The target is a prokaryotic metallothionein, a small bacterial metal-binding protein: MARCEVCHKVDDERAFEVVMNASRHTFDTFQCAIDALAPVCETCGSRIVGHGVREENHLYCGAHCALLKNAAILARFID

The starting binder is a 124-residue nanobody: QVQLVESGGGLVQAGDSLRVSCAGSGFTTDDVLMGWFRQAPGKEREFVASIFNADYINYADSVRGRFTISRDNAESMMYLQMNSLKPEDTAVYYCAAKVVEYTSGGEDILKEYWGQGTQVTVSS

The predicted pose of the binder on its target:
């Protein structure tokens, strides 16, 4: 039985497995897999589907979000 | 290679104006956060002003109303117009940038770059 761990539908024909960090996950759509496994942008909260932008331990969906977060941090911690 | 080169520093009298400039190369102007920092002798480097696009400009409280940051993207220049200068504004002024560097694989990376600094001295 192939039950999607996000939407809980059973679909033995279209379901697929993702193995990530030695953990096995079952989904019936790529959207469910993204909702469960994709990292979250620290600025906008969207799931990161592409490569993203990294600054040390911080991850962003793109350049705009990375730079916007950095501009906002400067505005709050000036002193 | 990203490079930032400051110019326009000098010796001025209290109450005078001075404009320092930063010439940038090695990055596109669309994906950069730029700013000015300063360091007086014996003190920690402190934030002066920053500019992301036209909607995100910030100033330290000590310079707000007296200093104006601006960019000329066509010339890859950033400016700091300093009006009503005080002896307390005496410092080395540094241009800084945070730049997104696109990689051929994996994550793109946000990196920080600094210029060599330009001395501003304000005498009473």
């Amino acid at each position: 039985m192939a039950r999607c761990e996000v939407c809980h539908k059973v679909d033995d024909e279209r379901a697929f497995e993702v193995v990530m960090n030695a953990s096995r996950h079952t989904f019936d759509t790529f959207q469910c897999a993204i909702d469960a496994l994709a990292p979250v942008c620290e600025t906008c909260g969207s799931r990161i589907v592409g490569h993203g932008v990294r600054e040390e331990n911080h991850l962003y969906c793109g350049a705009h979000c990375a730079l916007l977060k950095n501009a906002a941090i400067l505005a709050r911690f000036i002193d | 290679q990203v490079q930032l080169v400051e110019s326009g520093g000098g010796l001025v009298q209290a109450g005078d104006s001075l404009r320092v400039s930063c010439a940038g190369s090695g990055f596109t102007t669309d994906d950069v956060l730029m700013g000015w920092f300063r360091q007086a002798p014996g003190k920690e480097r402190e934030f002066v002003a920053s500019i992301f696009n036209a909607d995100y400009i910030n100033y330290a409280d000590s310079v707000r109303g007296r200093f104006t940051i601006s960019r000329d993207n066509a010339e890859s220049m950033m400016y700091l117009q300093m009006n009503s200068l005080k002896p307390e504004d005496t410092a080395v002024y540094y241009c800084a940038a945070k730049v997104v560097e696109y990689t051929s694989g994996g994550e793109d990376i946000l990196k920080e770059y600094w210029g060599q600094g330009t001395q501003v001295t304000v005498s009473s």

Residues are numbered sequentially along each chain, not by an antibody scheme. The site on the target has two parts: a stretch of loop and strand from H51 to E55, with L59 nearby, and a largely helical surface from A63 to I78. The nanobody's CDR3 pairs backbone to backbone with the first, while all three CDRs and some framework meet the second. Every structure and outcome here comes from computation, and no affinity has been measured.

We begin with E107→Y in CDR3, where the glutamate lies against the target's R54 and L59 and forms a salt bridge with the arginine. With this mutation, contact with the target is predicted to strengthen. The tyrosine gives up the salt bridge but covers target residues G52, V53, R54 and L59, so a broad ring seems to be worth more here than a matching charge. This mutant becomes the working design.

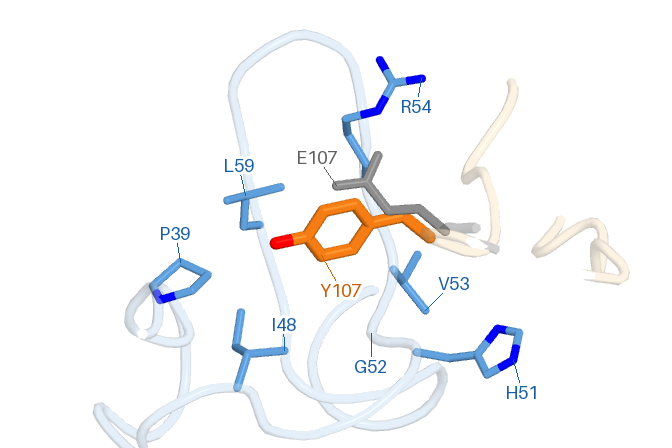
E107→Y beside target residues G52, V53, R54 and L59, with the old side chain in gray, the new one in orange and the target in blue. In every panel, a dashed line is a polar contact in that particular model; the description keeps to bonds found in a majority of the models.

Next door is D108→H. The aspartate's backbone hydrogen-bonds to that of the target's G52 and R54. Where this change is made, modelled affinity is about the same. Histidine keeps both bonds and leans on the target's H51 and V53, to no evident benefit. Position 108 probably contributes mainly through its backbone, and the aspartate stays.

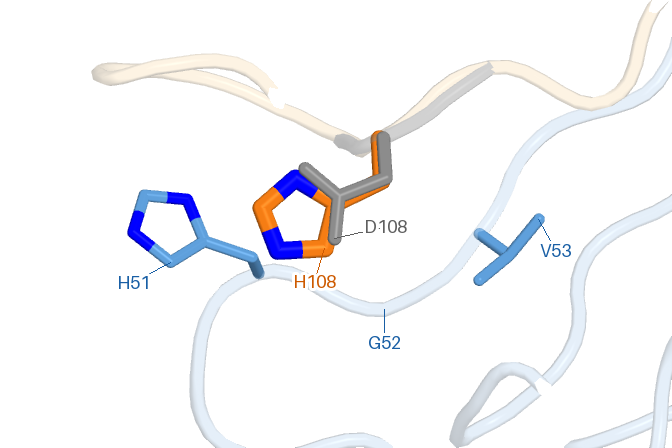
D108→H with target residues H51, G52 and V53.

In D31→L + Y56→R, the CDR1 aspartate only grazes the target's A63 and L67, and the CDR2 tyrosine rests on its L68. In silico, the pair should hardly alter affinity, and it is not kept. Leucine remains marginal, while arginine still rests on L68, perhaps because its long hydrocarbon stem can stand in for a ring.

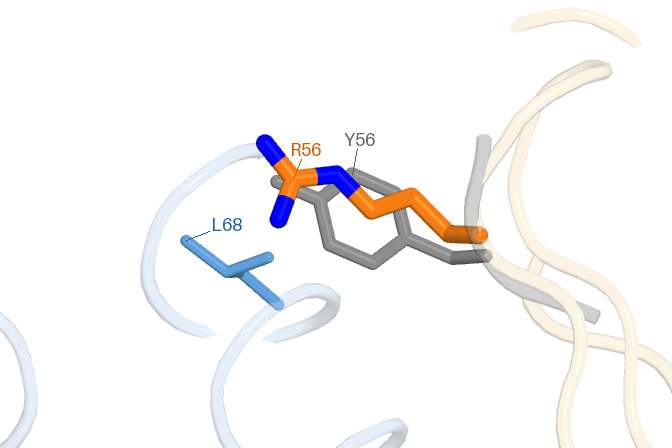
Y56→R with the target's L68.

Y102→G + D108→N replaces a tyrosine that skims the target's A63, along with the backbone-paired aspartate. The double substitution is predicted to be roughly neutral. Glycine makes no lasting contact, while asparagine preserves the pairing and touches the target's V53. Neither original side chain looks essential, and the working design is unchanged.

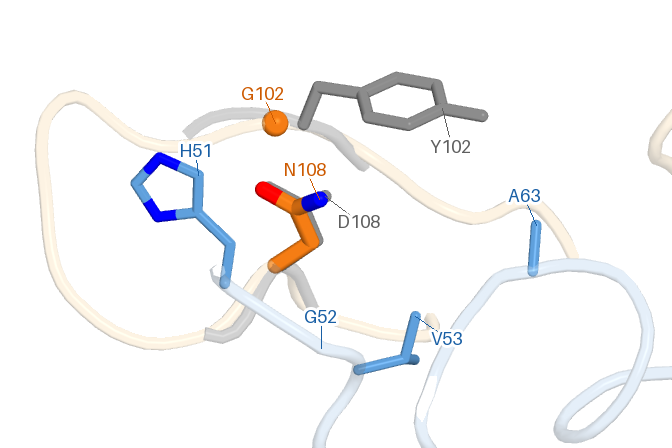
Y102→G + D108→N with target residues H51, G52, V53 and A63.

G106→L + Y107→T alters a glycine whose backbone hydrogen-bonds to the target's H51, and the tyrosine lying across its strand. The computed outcome is a less stable complex. Leucine loses the bond to H51, and threonine offers a hydrogen bond to the target's R54 in place of the ring's wide coverage. Either loss could be responsible, and both mutations are dropped.

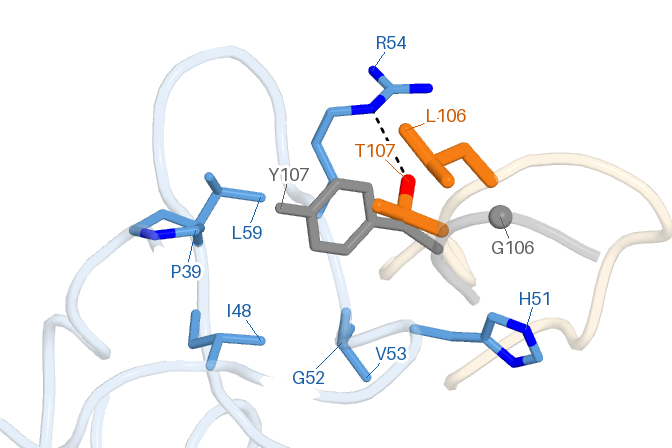
G106→L + Y107→T with target residues H51 to R54 and L59.

Over in CDR2, F52→W changes a phenylalanine that sits on the target's helix at H64, L67 and L68. Per the model, this probably boosts affinity. Tryptophan holds those contacts and reaches the target's A71, which the binder's Y56 now meets too. The larger ring may fit this mostly nonpolar surface more fully. W52 joins Y107 in the working design.

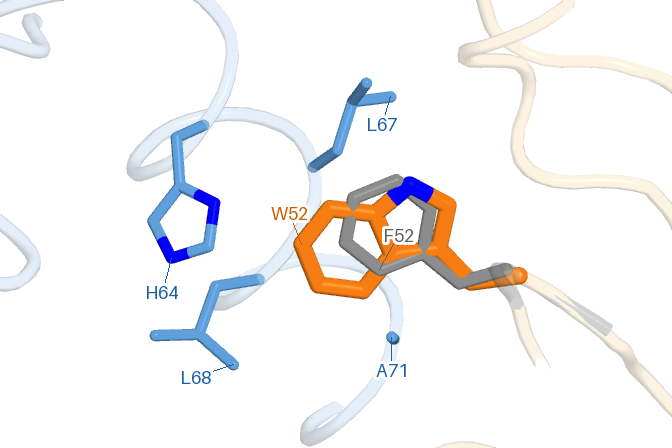
F52→W with target residues H64, L67, L68 and A71.

K98→I + D108→A changes two charged CDR3 residues. The lysine forms a salt bridge with the target's E55, hydrogen-bonds to N70 and the backbone of R76, and lies against F77. The aspartate, besides its backbone pairing, hydrogen-bonds to the target's H51 in this model. With both replaced, contact with the target is expected to weaken sharply. Isoleucine touches only the target's L74, while alanine keeps the pairing but not the H51 bond. Since position 108 has tolerated other residues, the lysine's lost polar network is the likelier cause, though it is not tested alone. The mutant is discarded.

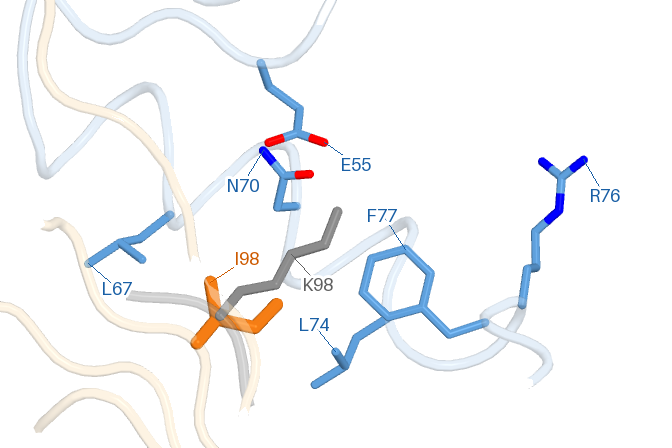
K98→I with target residues E55, N70, L74, R76 and F77.

L33→K targets a CDR1 leucine nestled against the target's N70, A71 and F77. Predicted affinity slips, so the leucine stays. Lysine finds a hydrogen bond to the backbone of the target's L67 but leaves N70 and F77, and the binder's W52 and Y56 lose touch with A71. One new bond probably cannot pay for putting a charge into this snug spot.

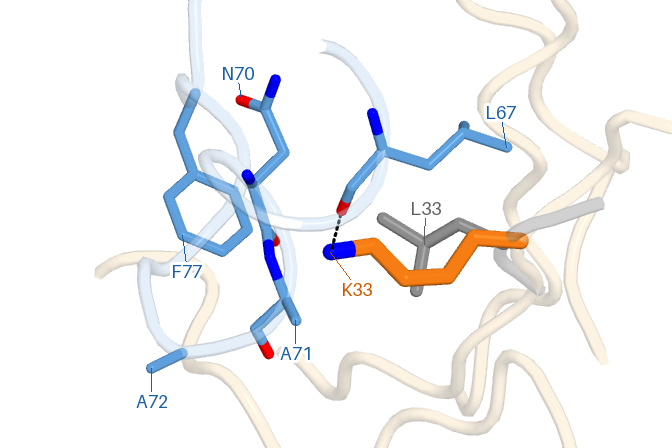
L33→K with target residues L67, N70, A71 and F77.

A97→W, at the base of CDR3, replaces an alanine that only brushes the target's F77. In silico, it should lower affinity severely, and it is rejected. The mutant cannot be placed on the target with confidence, so there are no new contacts to interpret. There may simply be no room for so large a ring.

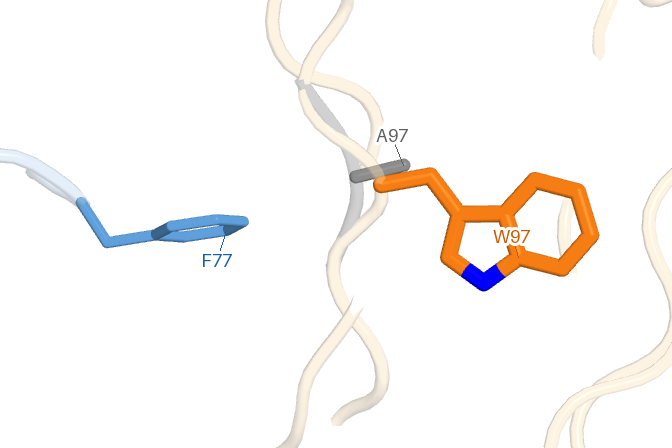
A97→W laid onto the earlier design's pose, with the target's F77.

In I109→F + E112→K, the isoleucine makes only faint contact with the target's V53 and R54. The glutamate touches the target's I78 and hydrogen-bonds to its backbone, but also sits near the like-charged E55. The pair is predicted to enhance affinity. Phenylalanine settles against R54, lysine bonds to the backbone of both F77 and I78, and the binder's F47 and S50 gain contact with F77. Relief of charge repulsion is a plausible reason, although the credit cannot be divided. Both mutations enter the working design.

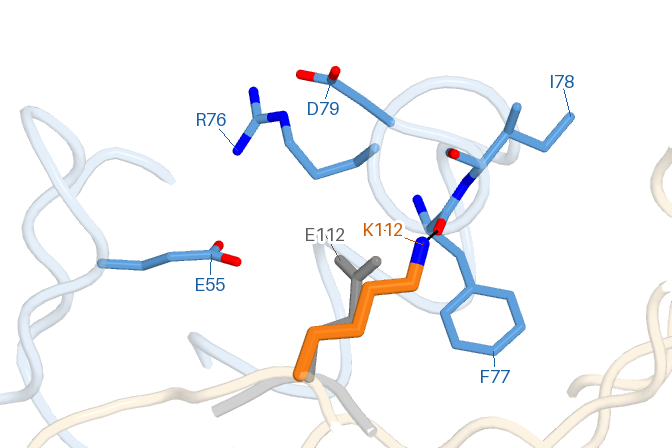
E112→K with target residues E55, R76, F77, I78 and D79.

Y102→F + F109→L revisits the tyrosine near the target's A63 and the phenylalanine on its R54. The modelled complex is about as stable as before, and neither change is adopted. F102 now meets the target's H51, while L109 largely lets go of R54. The two effects may cancel, or the ring at 109 may matter little.

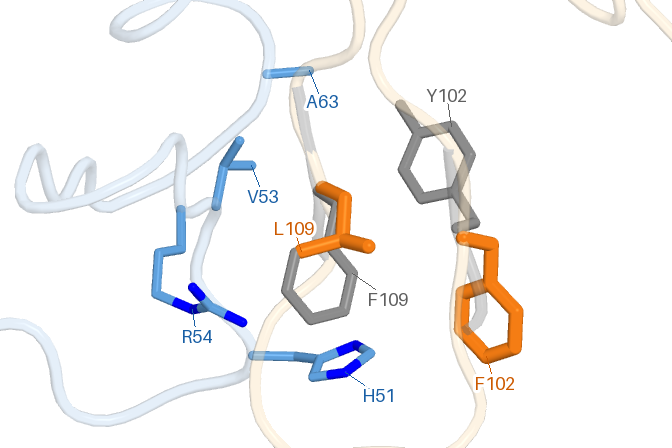
Y102→F + F109→L with target residues H51, V53, R54 and A63.

S104→T + Y107→F changes a serine at the fringe of the target's H51 and the tyrosine on its G52, R54 and L59. Per the model, affinity probably does not shift. Threonine stays peripheral, and phenylalanine covers the same patch plus the target's I48 and V53. This suggests that the ring at 107 matters more than its hydroxyl. The working design keeps serine and tyrosine.

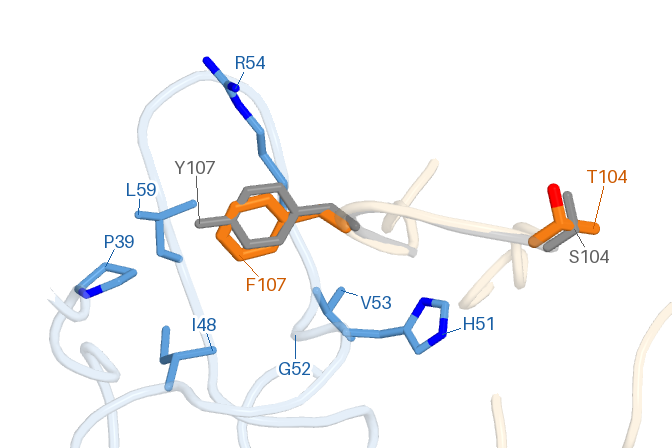
S104→T + Y107→F with target residues I48, H51 to R54 and L59.

W52→F + G105→L swaps the tryptophan on the target's H64, L67, L68 and A71, and a glycine that hardly reaches its H51. Contact with the target should weaken, according to the prediction, and the mutant is set aside. Phenylalanine touches the same four residues and leucine remains marginal, so the contacts do not explain the drop. It does agree with the earlier preference for tryptophan, though losing a flexible glycine could contribute.

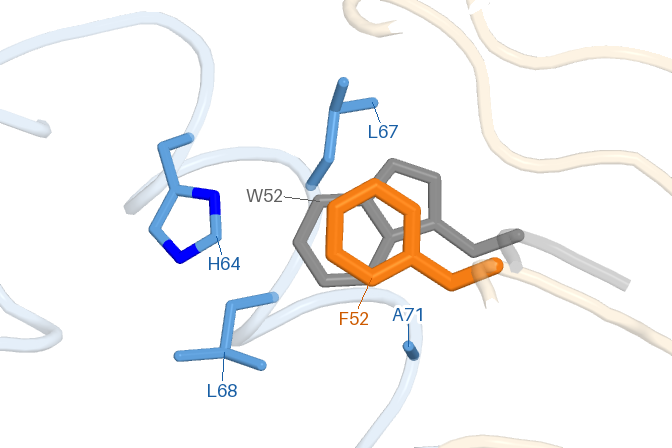
W52→F with target residues H64, L67, L68 and A71.

D31→E lengthens the CDR1 aspartate that hovers by the target's A63 and L67. Computed affinity is essentially preserved. Glutamate also comes near the target's H64 but engages none of the three firmly, as one might expect at the rim of an interface. D31 is retained.

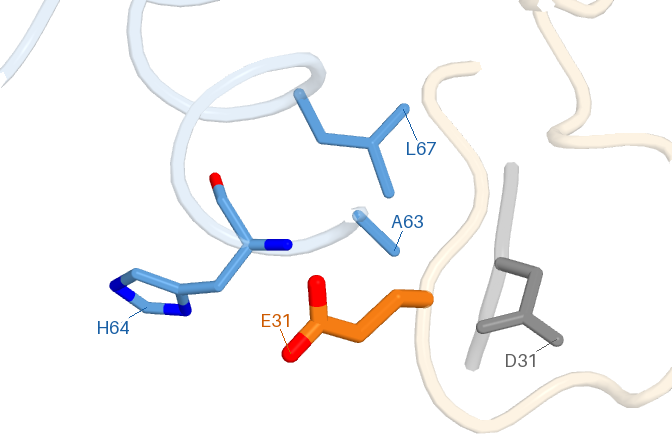
D31→E with target residues A63, H64 and L67.

W52→F + D108→E changes the tryptophan on the target's helix and the aspartate paired with its G52 and R54. In silico, this should lower affinity steeply. Phenylalanine again reaches the same helix residues, but E108 loses the backbone bond to G52. The binder's G106 also releases H51, and Y107 comes off G52 and L59. A displaced CDR3 may be compounding the cost of the smaller ring, and neither mutation is kept.

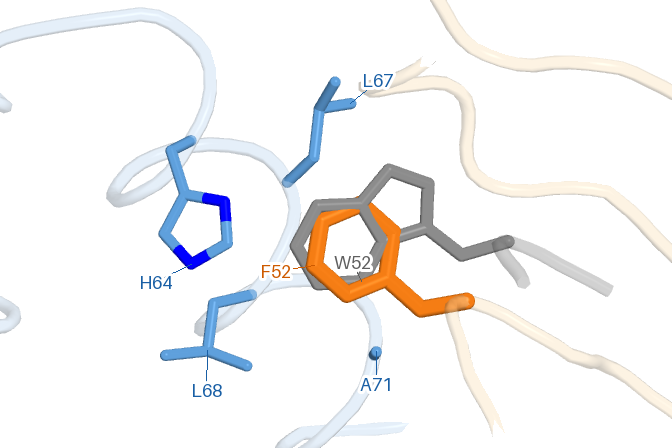
W52→F with target residues H64, L67, L68 and A71.

D30→N removes the charge from a CDR1 residue in only glancing contact with the target's L67. The substitution is predicted to be close to neutral. Asparagine has no persistent partner, so the position is probably too remote to matter much, and the aspartate stays.

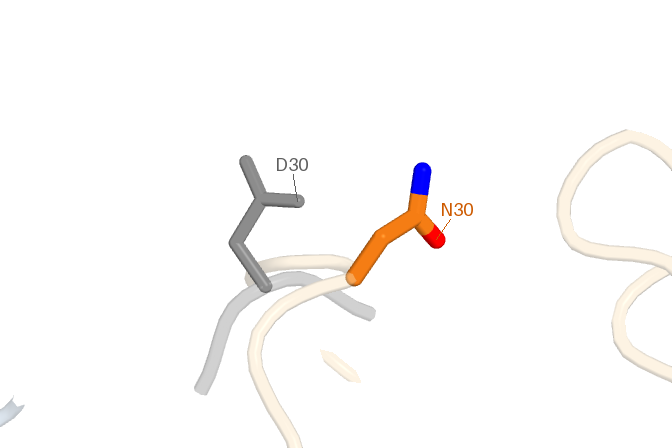
D30→N, with no target residue close enough to be drawn.

The best design overall carries F52→W + E107→Y + I109→F + E112→K. It is predicted to bind far better than the starting nanobody, with moderate confidence in the modelled interface.

Its sequence is: QVQLVESGGGLVQAGDSLRVSCAGSGFTTDDVLMGWFRQAPGKEREFVASIWNADYINYADSVRGRFTISRDNAESMMYLQMNSLKPEDTAVYYCAAKVVEYTSGGYDFLKKYWGQGTQVTVSS

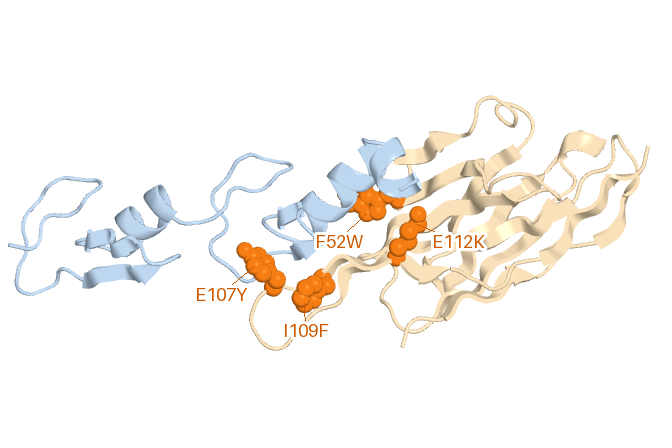
The final complex, with the target in pale blue, the binder in pale orange and the side chains that differ from the start as orange spheres.

Along the target's H51 to R54, the predictions favor a CDR3 that keeps its backbone hydrogen bonds through G106, D108 and L110, with an aromatic ring at 107, either tyrosine or phenylalanine. On the helical surface they favor tryptophan at binder position 52 and leucine at 33, with framework residues F37 and F47 meeting the target's F77 and I78. Near the target's acidic E55 they lean toward lysines at 98 and 112, which can also bond to the backbone from R76 to I78, though neither position is varied alone.

Binder positions 30, 31, 102 and 104 seem tolerant of the changes tried, and 108 accepts histidine or asparagine. The changes the predictions warn against are bulk at 97, a lysine at 33, a smaller ring at 52, and combinations that strip away the polar contacts of K98 or pull CDR3 off the target's strand.